# Tuning a minibinder against a Bacillaceae tail chaperonin

The target is a tail chaperonin from Bacillaceae, or possibly one domain of it: MLIDPNLLDDKVKELPIEFETYEEEVDFKEQLRIWHEKHGHIFMQEISDVLFFFRALSKEELKIAQEVYNDDYERTEYICKTCVIEPIIEDYSLDIFAGVPEILCLSILEESGYTKAQKVKIMIARWEKYMEETENQLPLIIKEAFQDIPLSEIESWTMAKTAEYYVKAKWLLENIRGLKLLSEEEVQQ

The starting binder has 67 residues: MSSEERRKKITELARRYSKEYGVTVLPPMDPEEYQKRYPEAMGEDGEVDLEKARRLVEEIERNEGGR

The predicted pose of the binder on its target:
């Protein structure tokens, strides 16, 4: 009887794959048992070549996230640190984790069963924090002064061109339109 | 064994024991794919577009008001 190679390949993937050592399978089963006893149901997701294991966010923890952390990044990091079982990451802001905490937080909220609106509120808070940086305000200030230039074009400029046009925009807004722009310190408080 | 091969073995084991040990294996995701899946919140050039995001929030809040 000839075995279909594609069928055999699928069956090998579905059958228990023999680990190179019996101890590796036993170790992971024991780890799953420990996690199940401590956390209940858990989730696994591969993000950027890392296997993340996490539990759901409780309603009490969601309230803490919303009430204590007004900053989107801090709220996202709180949710990840609270729910991620492994790996334990102390600082999600490192460049090697770019994009990771956002995906992780989204997955945690979705698997926890929270509404679409809460997810969008977390995303909006992230973008509000983005706008607190002076560099991210410059395209909008330039757009206000030079309304014929599409915003997407302004946002594509190098920092050197952005700086040049910001100086021109500031002069025009303050001296011709009489609008006072806040200083960097006044914006940041 | 490579780290990719080990990740595949751990993933397979997690799927095999998912019911017995209460683990759900989610589809893999990376940051570039995330940006593609949520274009309503991203600008046309891949950067955040706050006006588009604000409109999305307003639309969601209208729908939430009806729930």
């Amino acid at each position: 009887m000839l075995i279909d190679p594609n069928l055999l390949d699928d069956k090998v993937k579905e059958l228990p794959i023999e680990f190179e050592t019996y101890e590796e399978e036993v170790d992971f089963k024991e780890q799953l048992r420990i996690w199940h006893e401590k956390h209940g149901h858990i989730f696994m997701q591969e993000i950027s070549d890392v296997l993340f294991f996490f539990r759901a966010l409780s309603k009490e923890e969601l309230k803490i996230a919303q009430e204590v952390y007004n900053d989107d990044y801090e709220r996202t990091e709180y949710i990840c640190k609270t729910c991620v079982i492994e790996p334990i990451i102390e600082d999600y802001s490192l460049d090697i984790f770019a994009g990771v905490p956002e995906i992780l937080c989204l997955s945690i909220l979705e698997e926890s069963g929270y509404t679409k609106a809460q997810k969008v509120k977390i995303m909006i808070a992230r973008w509000e924090k983005y706008m607190e940086e002076t560099e991210n305000q410059l395209p909008l200030i330039i757009k206000e002064a030079f309304q014929d230039i599409p915003l997407s074009e302004i946002e594509s400029w190098t920092m050197a061109k952005t700086a040049e046009y910001y100086v021109k925009a500031k002069w025009l807004l303050e001296n011709i339109r009489g609008l006072k722009l806040l200083s960097e310190e006044e914006v940041q408080q | 064994m490579s780290s990719e091969e080990r990740r595949k073995k751990i993933t397979e084991l997690a799927r095999r024991y998912s019911k017995e040990y209460g683990v759900t294996v989610l589809p893999p995701m990376d940051p570039e794919e995330y940006q593609k899946r949520y274009p309503e919140a991203m600008g046309e050039d891949g950067e955040v577009d706050l006006e588009k995001a604000r409109r999305l929030v307003e639309e969601i809040e209208r729908n939430e008001g009806g729930r």

All structures and binding effects described here are computed, not measured.

The binder's first helix lies against target F28, L32 and L51. A short strand and the following loop form backbone hydrogen bonds with target I42, M44 and E46, and the second helix reaches target I103 and L106. Target residues are always labelled as such; all others are the binder's. Each variant is made from, and compared with, the current lead.

## The strand entrance and flanking helices

The predicted interaction between the target and the G22->E, V23->H, Y34->M variant suffers greatly. In the starting design, G22 hydrogen-bonds through its backbone to target H41 and I42, V23 rests on target L32 and I42, and Y34 covers target I103 and L106. The variant has no reliable pose, though polar histidine plausibly suits its hydrophobic surroundings poorly.

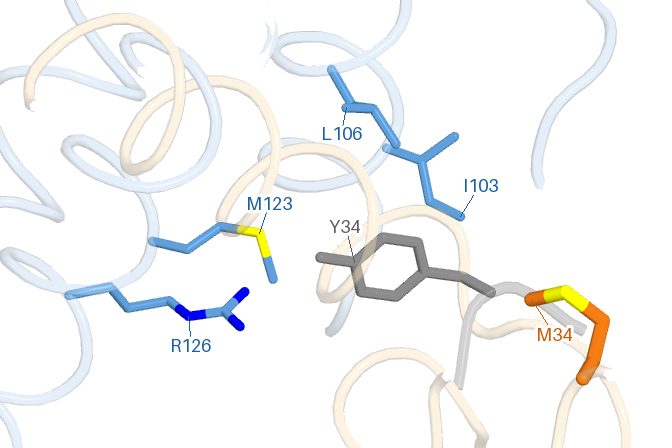
Y34->M overlaid on the earlier pose near target I103 and L106, with the old side chain gray, the new orange and target residues blue. In every panel, a dashed line is a polar contact in that particular model; some don't hold up in repeat predictions, and the text doesn't count them.

With R6->E, Y17->F and L50->E applied, predicted binding is sharply reduced. Phenylalanine lacks the hydroxyl that Y17 offers target E25, and glutamate puts charge where L50 meets target W127; R6 has no lasting partner. The variant cannot be placed confidently, so the cause stays open.

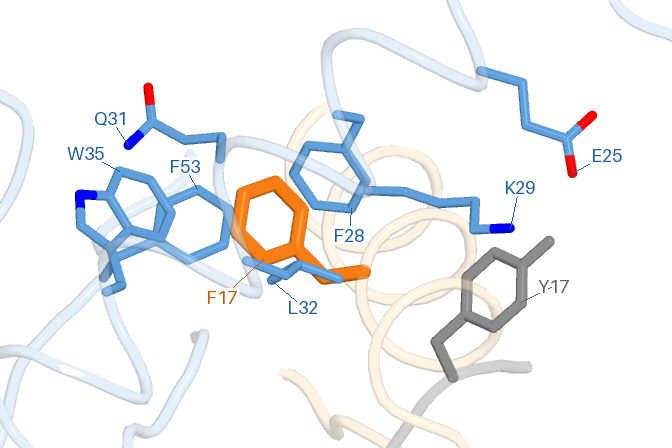
Y17->F overlaid on the earlier pose near target E25, K29 and L32.

If K9->R and Y38->D are made, binding is expected to improve. The binder shifts, and R9 forms a salt bridge with target E24 that lysine did not, while D38 only grazes target L106, where tyrosine rested. The new charge pair may outweigh the lost packing. This variant becomes the current lead.

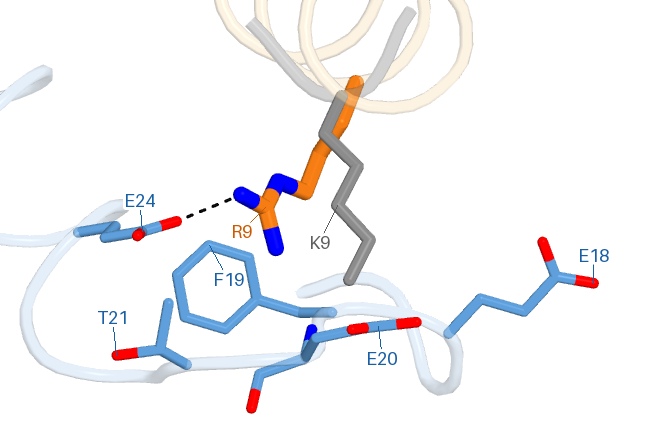
K9->R near target F19 and E24.

Evaluated together, Y21->N, L26->Y and A53->G badly hurt predicted binding. In the lead, Y21 lies across target K29, L32 and R33, L26 fits against target Q45, F54 and E111, and A53 has no steady contact. No dependable pose emerges; asparagine may be too small for its site, or tyrosine too bulky.

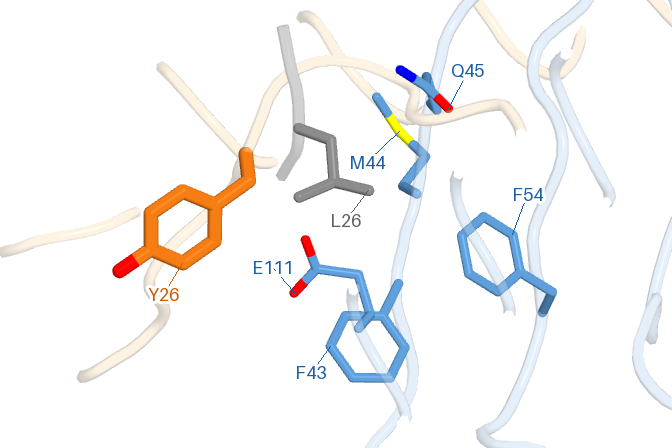
L26->Y overlaid on the earlier pose near target Q45, F54 and E111.

## The first and third helices

As a result of Y17->L and V57->I, much predicted affinity is lost. L17 still touches target K29 and L32, and I57 still meets target K121. However, the pose shifts, and the hydrogen bonds from position 17 to target E25 and from Y21's backbone to target H36 disappear, suggesting that tyrosine helps seat the helix.

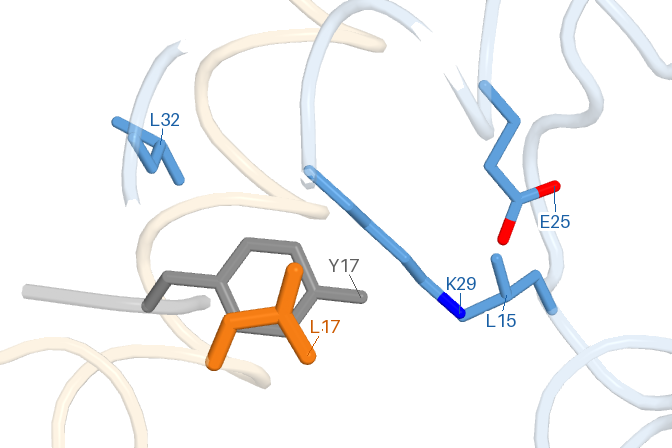
Y17->L near target E25, K29 and L32.

The modelled interaction between the target and the L13->K, L56->E variant suffers. K13 retains leucine's contacts with target E25 and F28, E56 brushes target K116, and the shifted pose brings Y17 onto target F28. These contacts do not explain the decline, though charge beside an aromatic patch may be costly to bury.

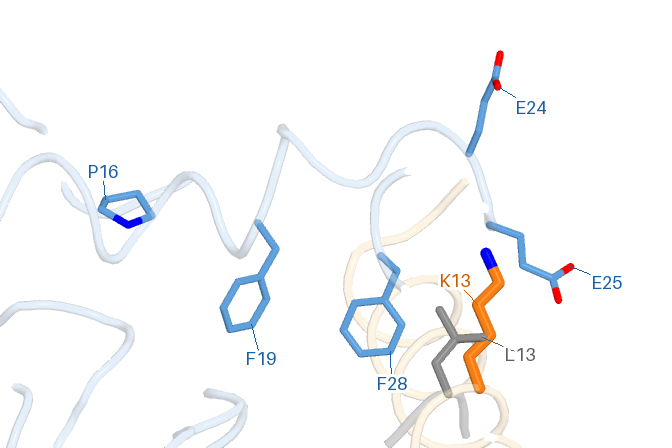
L13->K near target E25 and F28.

With V25->I and I60->W applied, predicted binding is roughly maintained. In a shifted pose, I25 sits more fully against target M44, and W60 finds target K116 and V120. Extra contact need not mean a better design, and neither mutation is kept.

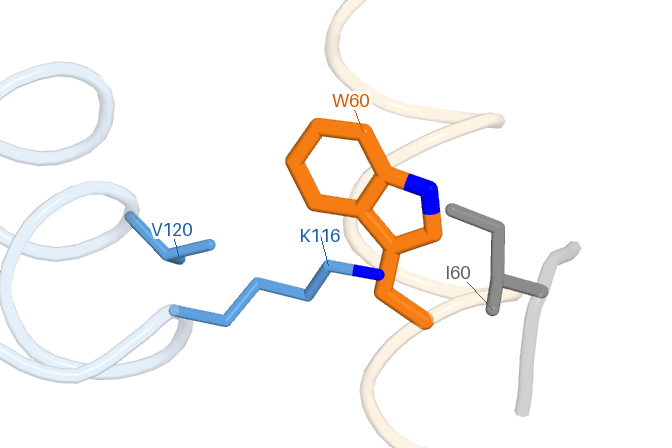
I60->W near target K116 and V120, with the old binder overlaid on the new pose.

## Either side of the strand

If Y21->F and G22->S are made, modelled binding improves. F21 keeps tyrosine's contacts and also leans on target H36, so the hydroxyl appears dispensable. S22 preserves the backbone bonds while adding a hydrogen bond and packing with target H41. Either mutation could be responsible, and both enter the current lead.

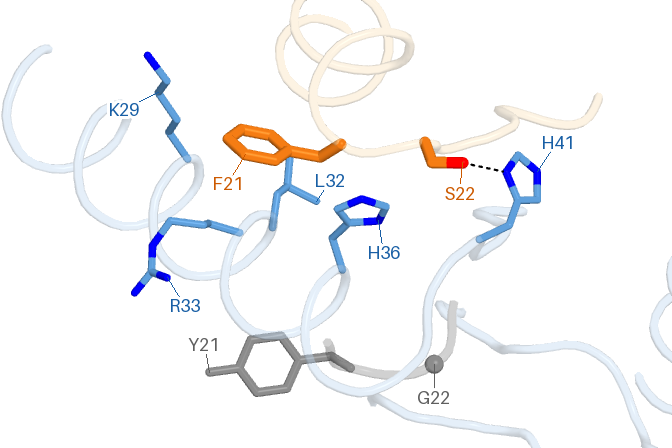
Y21->F and G22->S near target L32, H36 and H41, with the old binder overlaid on the new pose.

The combination of F21->L, S22->G and L26->Q severely hurts computed binding. It removes the ring lying along the target helix, serine's bond to target H41, and the hydrophobic side chain against target F54. Without a trustworthy pose, the loss cannot be traced further.

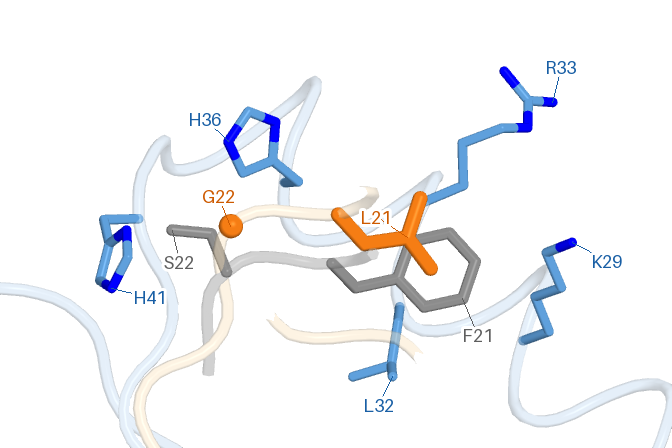
F21->L and S22->G near target L32, H36 and H41.

As a result of L26->R, M29->Q and E47->H, predicted affinity is neither appreciably gained nor lost. As the pose shifts, R26 gives up target F54 but forms salt bridges with target E110 and E111 and hydrogen bonds with target Q45 and S107. Q29 keeps methionine's contacts, while H47 loses a hydrogen bond to target S152. Gains and losses may cancel, and the lead stands.

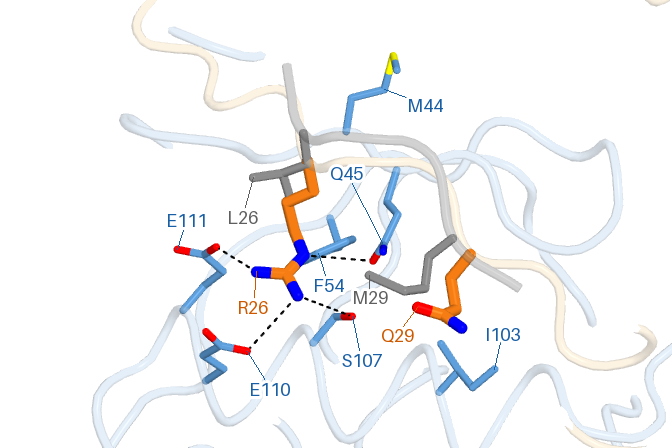
L26->R and M29->Q near target F54, I103, E110 and E111.

## The hydrophobic patches and their charged edges

The predicted interaction between the target and the A14->I, Y34->N variant suffers heavily. I14 reaches beyond target F28 to target M44 and F53, whereas N34 keeps target I103 but loses target L106. The binder moves, perhaps because isoleucine crowds a tight space or because the ring at 34 was an anchor.

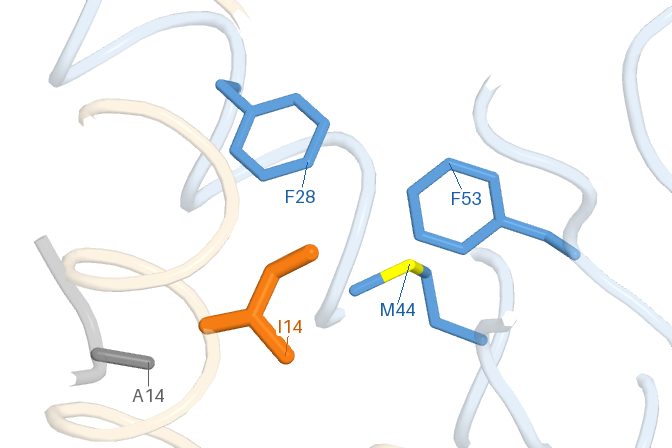
A14->I near target F28, M44 and F53, with the old binder overlaid on the new pose.

With S22->G, D38->F and E61->I applied, predicted binding is enhanced. F38 settles against target L106 and E110, where aspartate made almost no contact. I61 trades a salt bridge with target K121 for a niche among target L62, Q66, R75 and I79, and G22 retains the backbone bonds. In the new pose, R37 pairs with target E111, while A14 and P31 lose their packing. The added hydrophobic burial plausibly outweighs these losses, and all three mutations pass into the current lead.

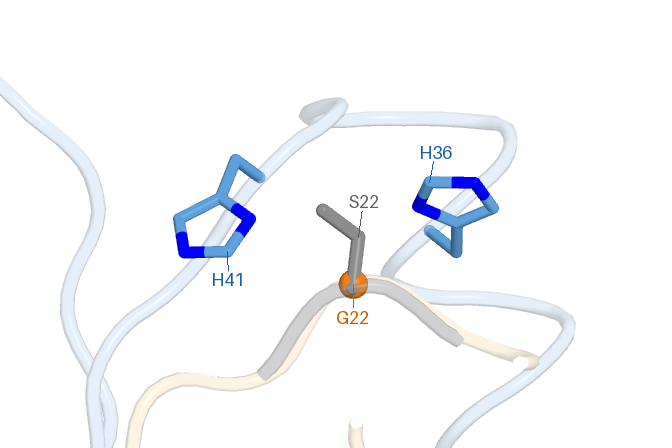
S22->G near target H36 and H41.

If L26->I and E59->D are made, binding is expected to be compromised. I26 keeps leucine's partners and adds target F43, but the shorter D59 loses the hydrogen bond to target Q118, and M29 loses its backbone bond to target E46. These losses may matter more than gains elsewhere, such as R6 pairing with target E24.

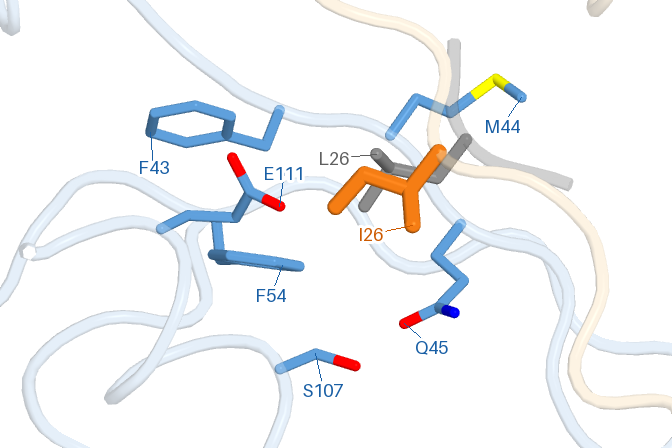
L26->I near target F43, Q45, F54 and E111.

Together, E12->R and L50->T neither clearly help nor hurt predicted binding. Position 12 has no lasting target contact with either charge. T50 rests on target E102 instead of target G99, and A53 joins it there. Both sites seem to tolerate these changes, which are not carried forward.

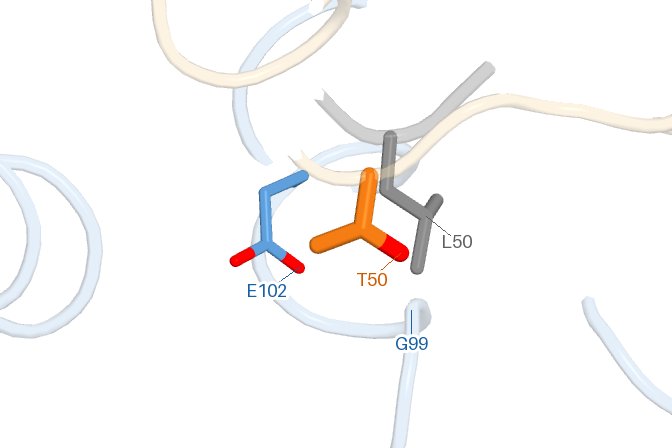
L50->T near target G99 and E102.

## The first helix and nearby loops

As a result of L13->H and P28->D, modelled affinity falls steeply. In the lead, L13 nestles among target F19, E25 and F28, and P28 skims target E46. The variant's pose is uncertain, but histidine may disturb the hydrophobic packing, and aspartate may repel the target glutamate.

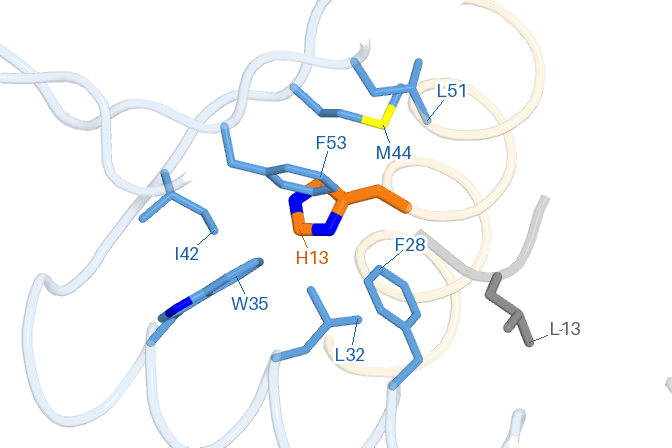
L13->H overlaid on the earlier pose, with target F28, L32 and L51.

The computed interaction between the target and the Y17->L, G22->P variant suffers greatly. Both positions keep their contacts, and P22 even adds packing with target H36 and H41. Yet F21 loses target L32 and its backbone bond to target H36. That bond also vanishes in the earlier Y17->L variant, hinting that leucine unsettles the helix, although rigid proline could contribute.

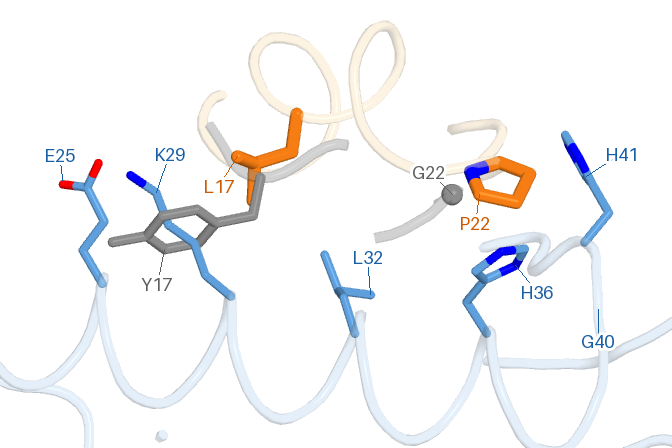
G22->P and Y17->L near target K29, L32, H36 and H41.

With I10->L, F21->D and M29->V applied, predicted binding is greatly reduced. L10 adds target F19 to its partners, but D21 scarcely reaches the helix that phenylalanine covered. V29 touches target I47 and I103 but lacks the backbone bond to target E46. Losing the ring is a likely contributor, consistent with the asparagine and leucine variants at 21.

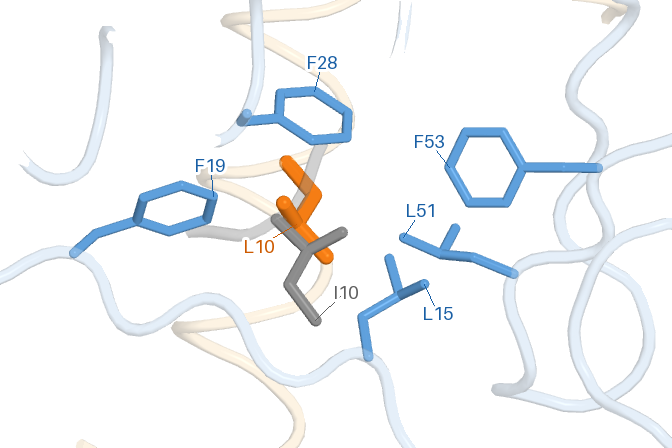
I10->L near target F19, F28 and L51.

## The whole interface

The best design differs from the start by K9->R, Y21->F, Y38->F and E61->I. It has a confidently modelled interface and is predicted to bind far better than the starting binder.

Its sequence is: MSSEERRKRITELARRYSKEFGVTVLPPMDPEEYQKRFPEAMGEDGEVDLEKARRLVEEIIRNEGGR

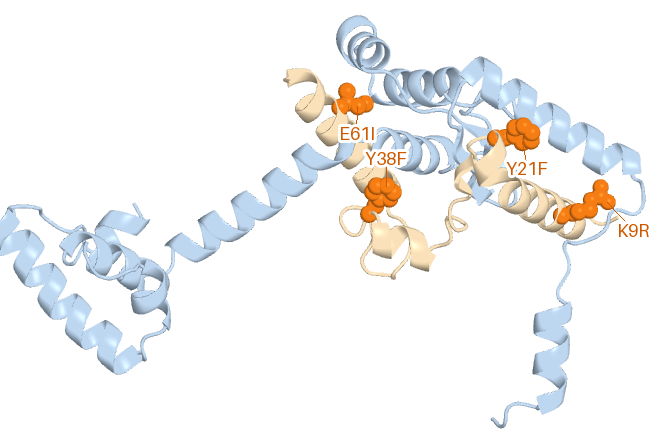
The final complex, with the target pale blue, the binder pale orange and side chains that differ from the start as orange spheres.

Because the mutations come in groups, preferences at single positions are inferences. The predictions favor a first helix with hydrophobic I10 and L13 against target F28, a small residue at 14, tyrosine at 17 and an aromatic ring at 21, with arginines near the target's acidic residues. They favor intact backbone pairing with target I42, M44 and E46, entered through glycine or serine at 22 and valine at 23. Leucine suits position 26, where arginine also appears tolerable. Further along, they favor aromatic residues at 34 and 38 over target L106, and a hydrophobic residue at 61 near target L62 and I79.

The predictions disfavor removing the rings at 17, 21 or 34, placing polar residues at 13 or 23, and adding side-chain contacts at the expense of backbone hydrogen bonds.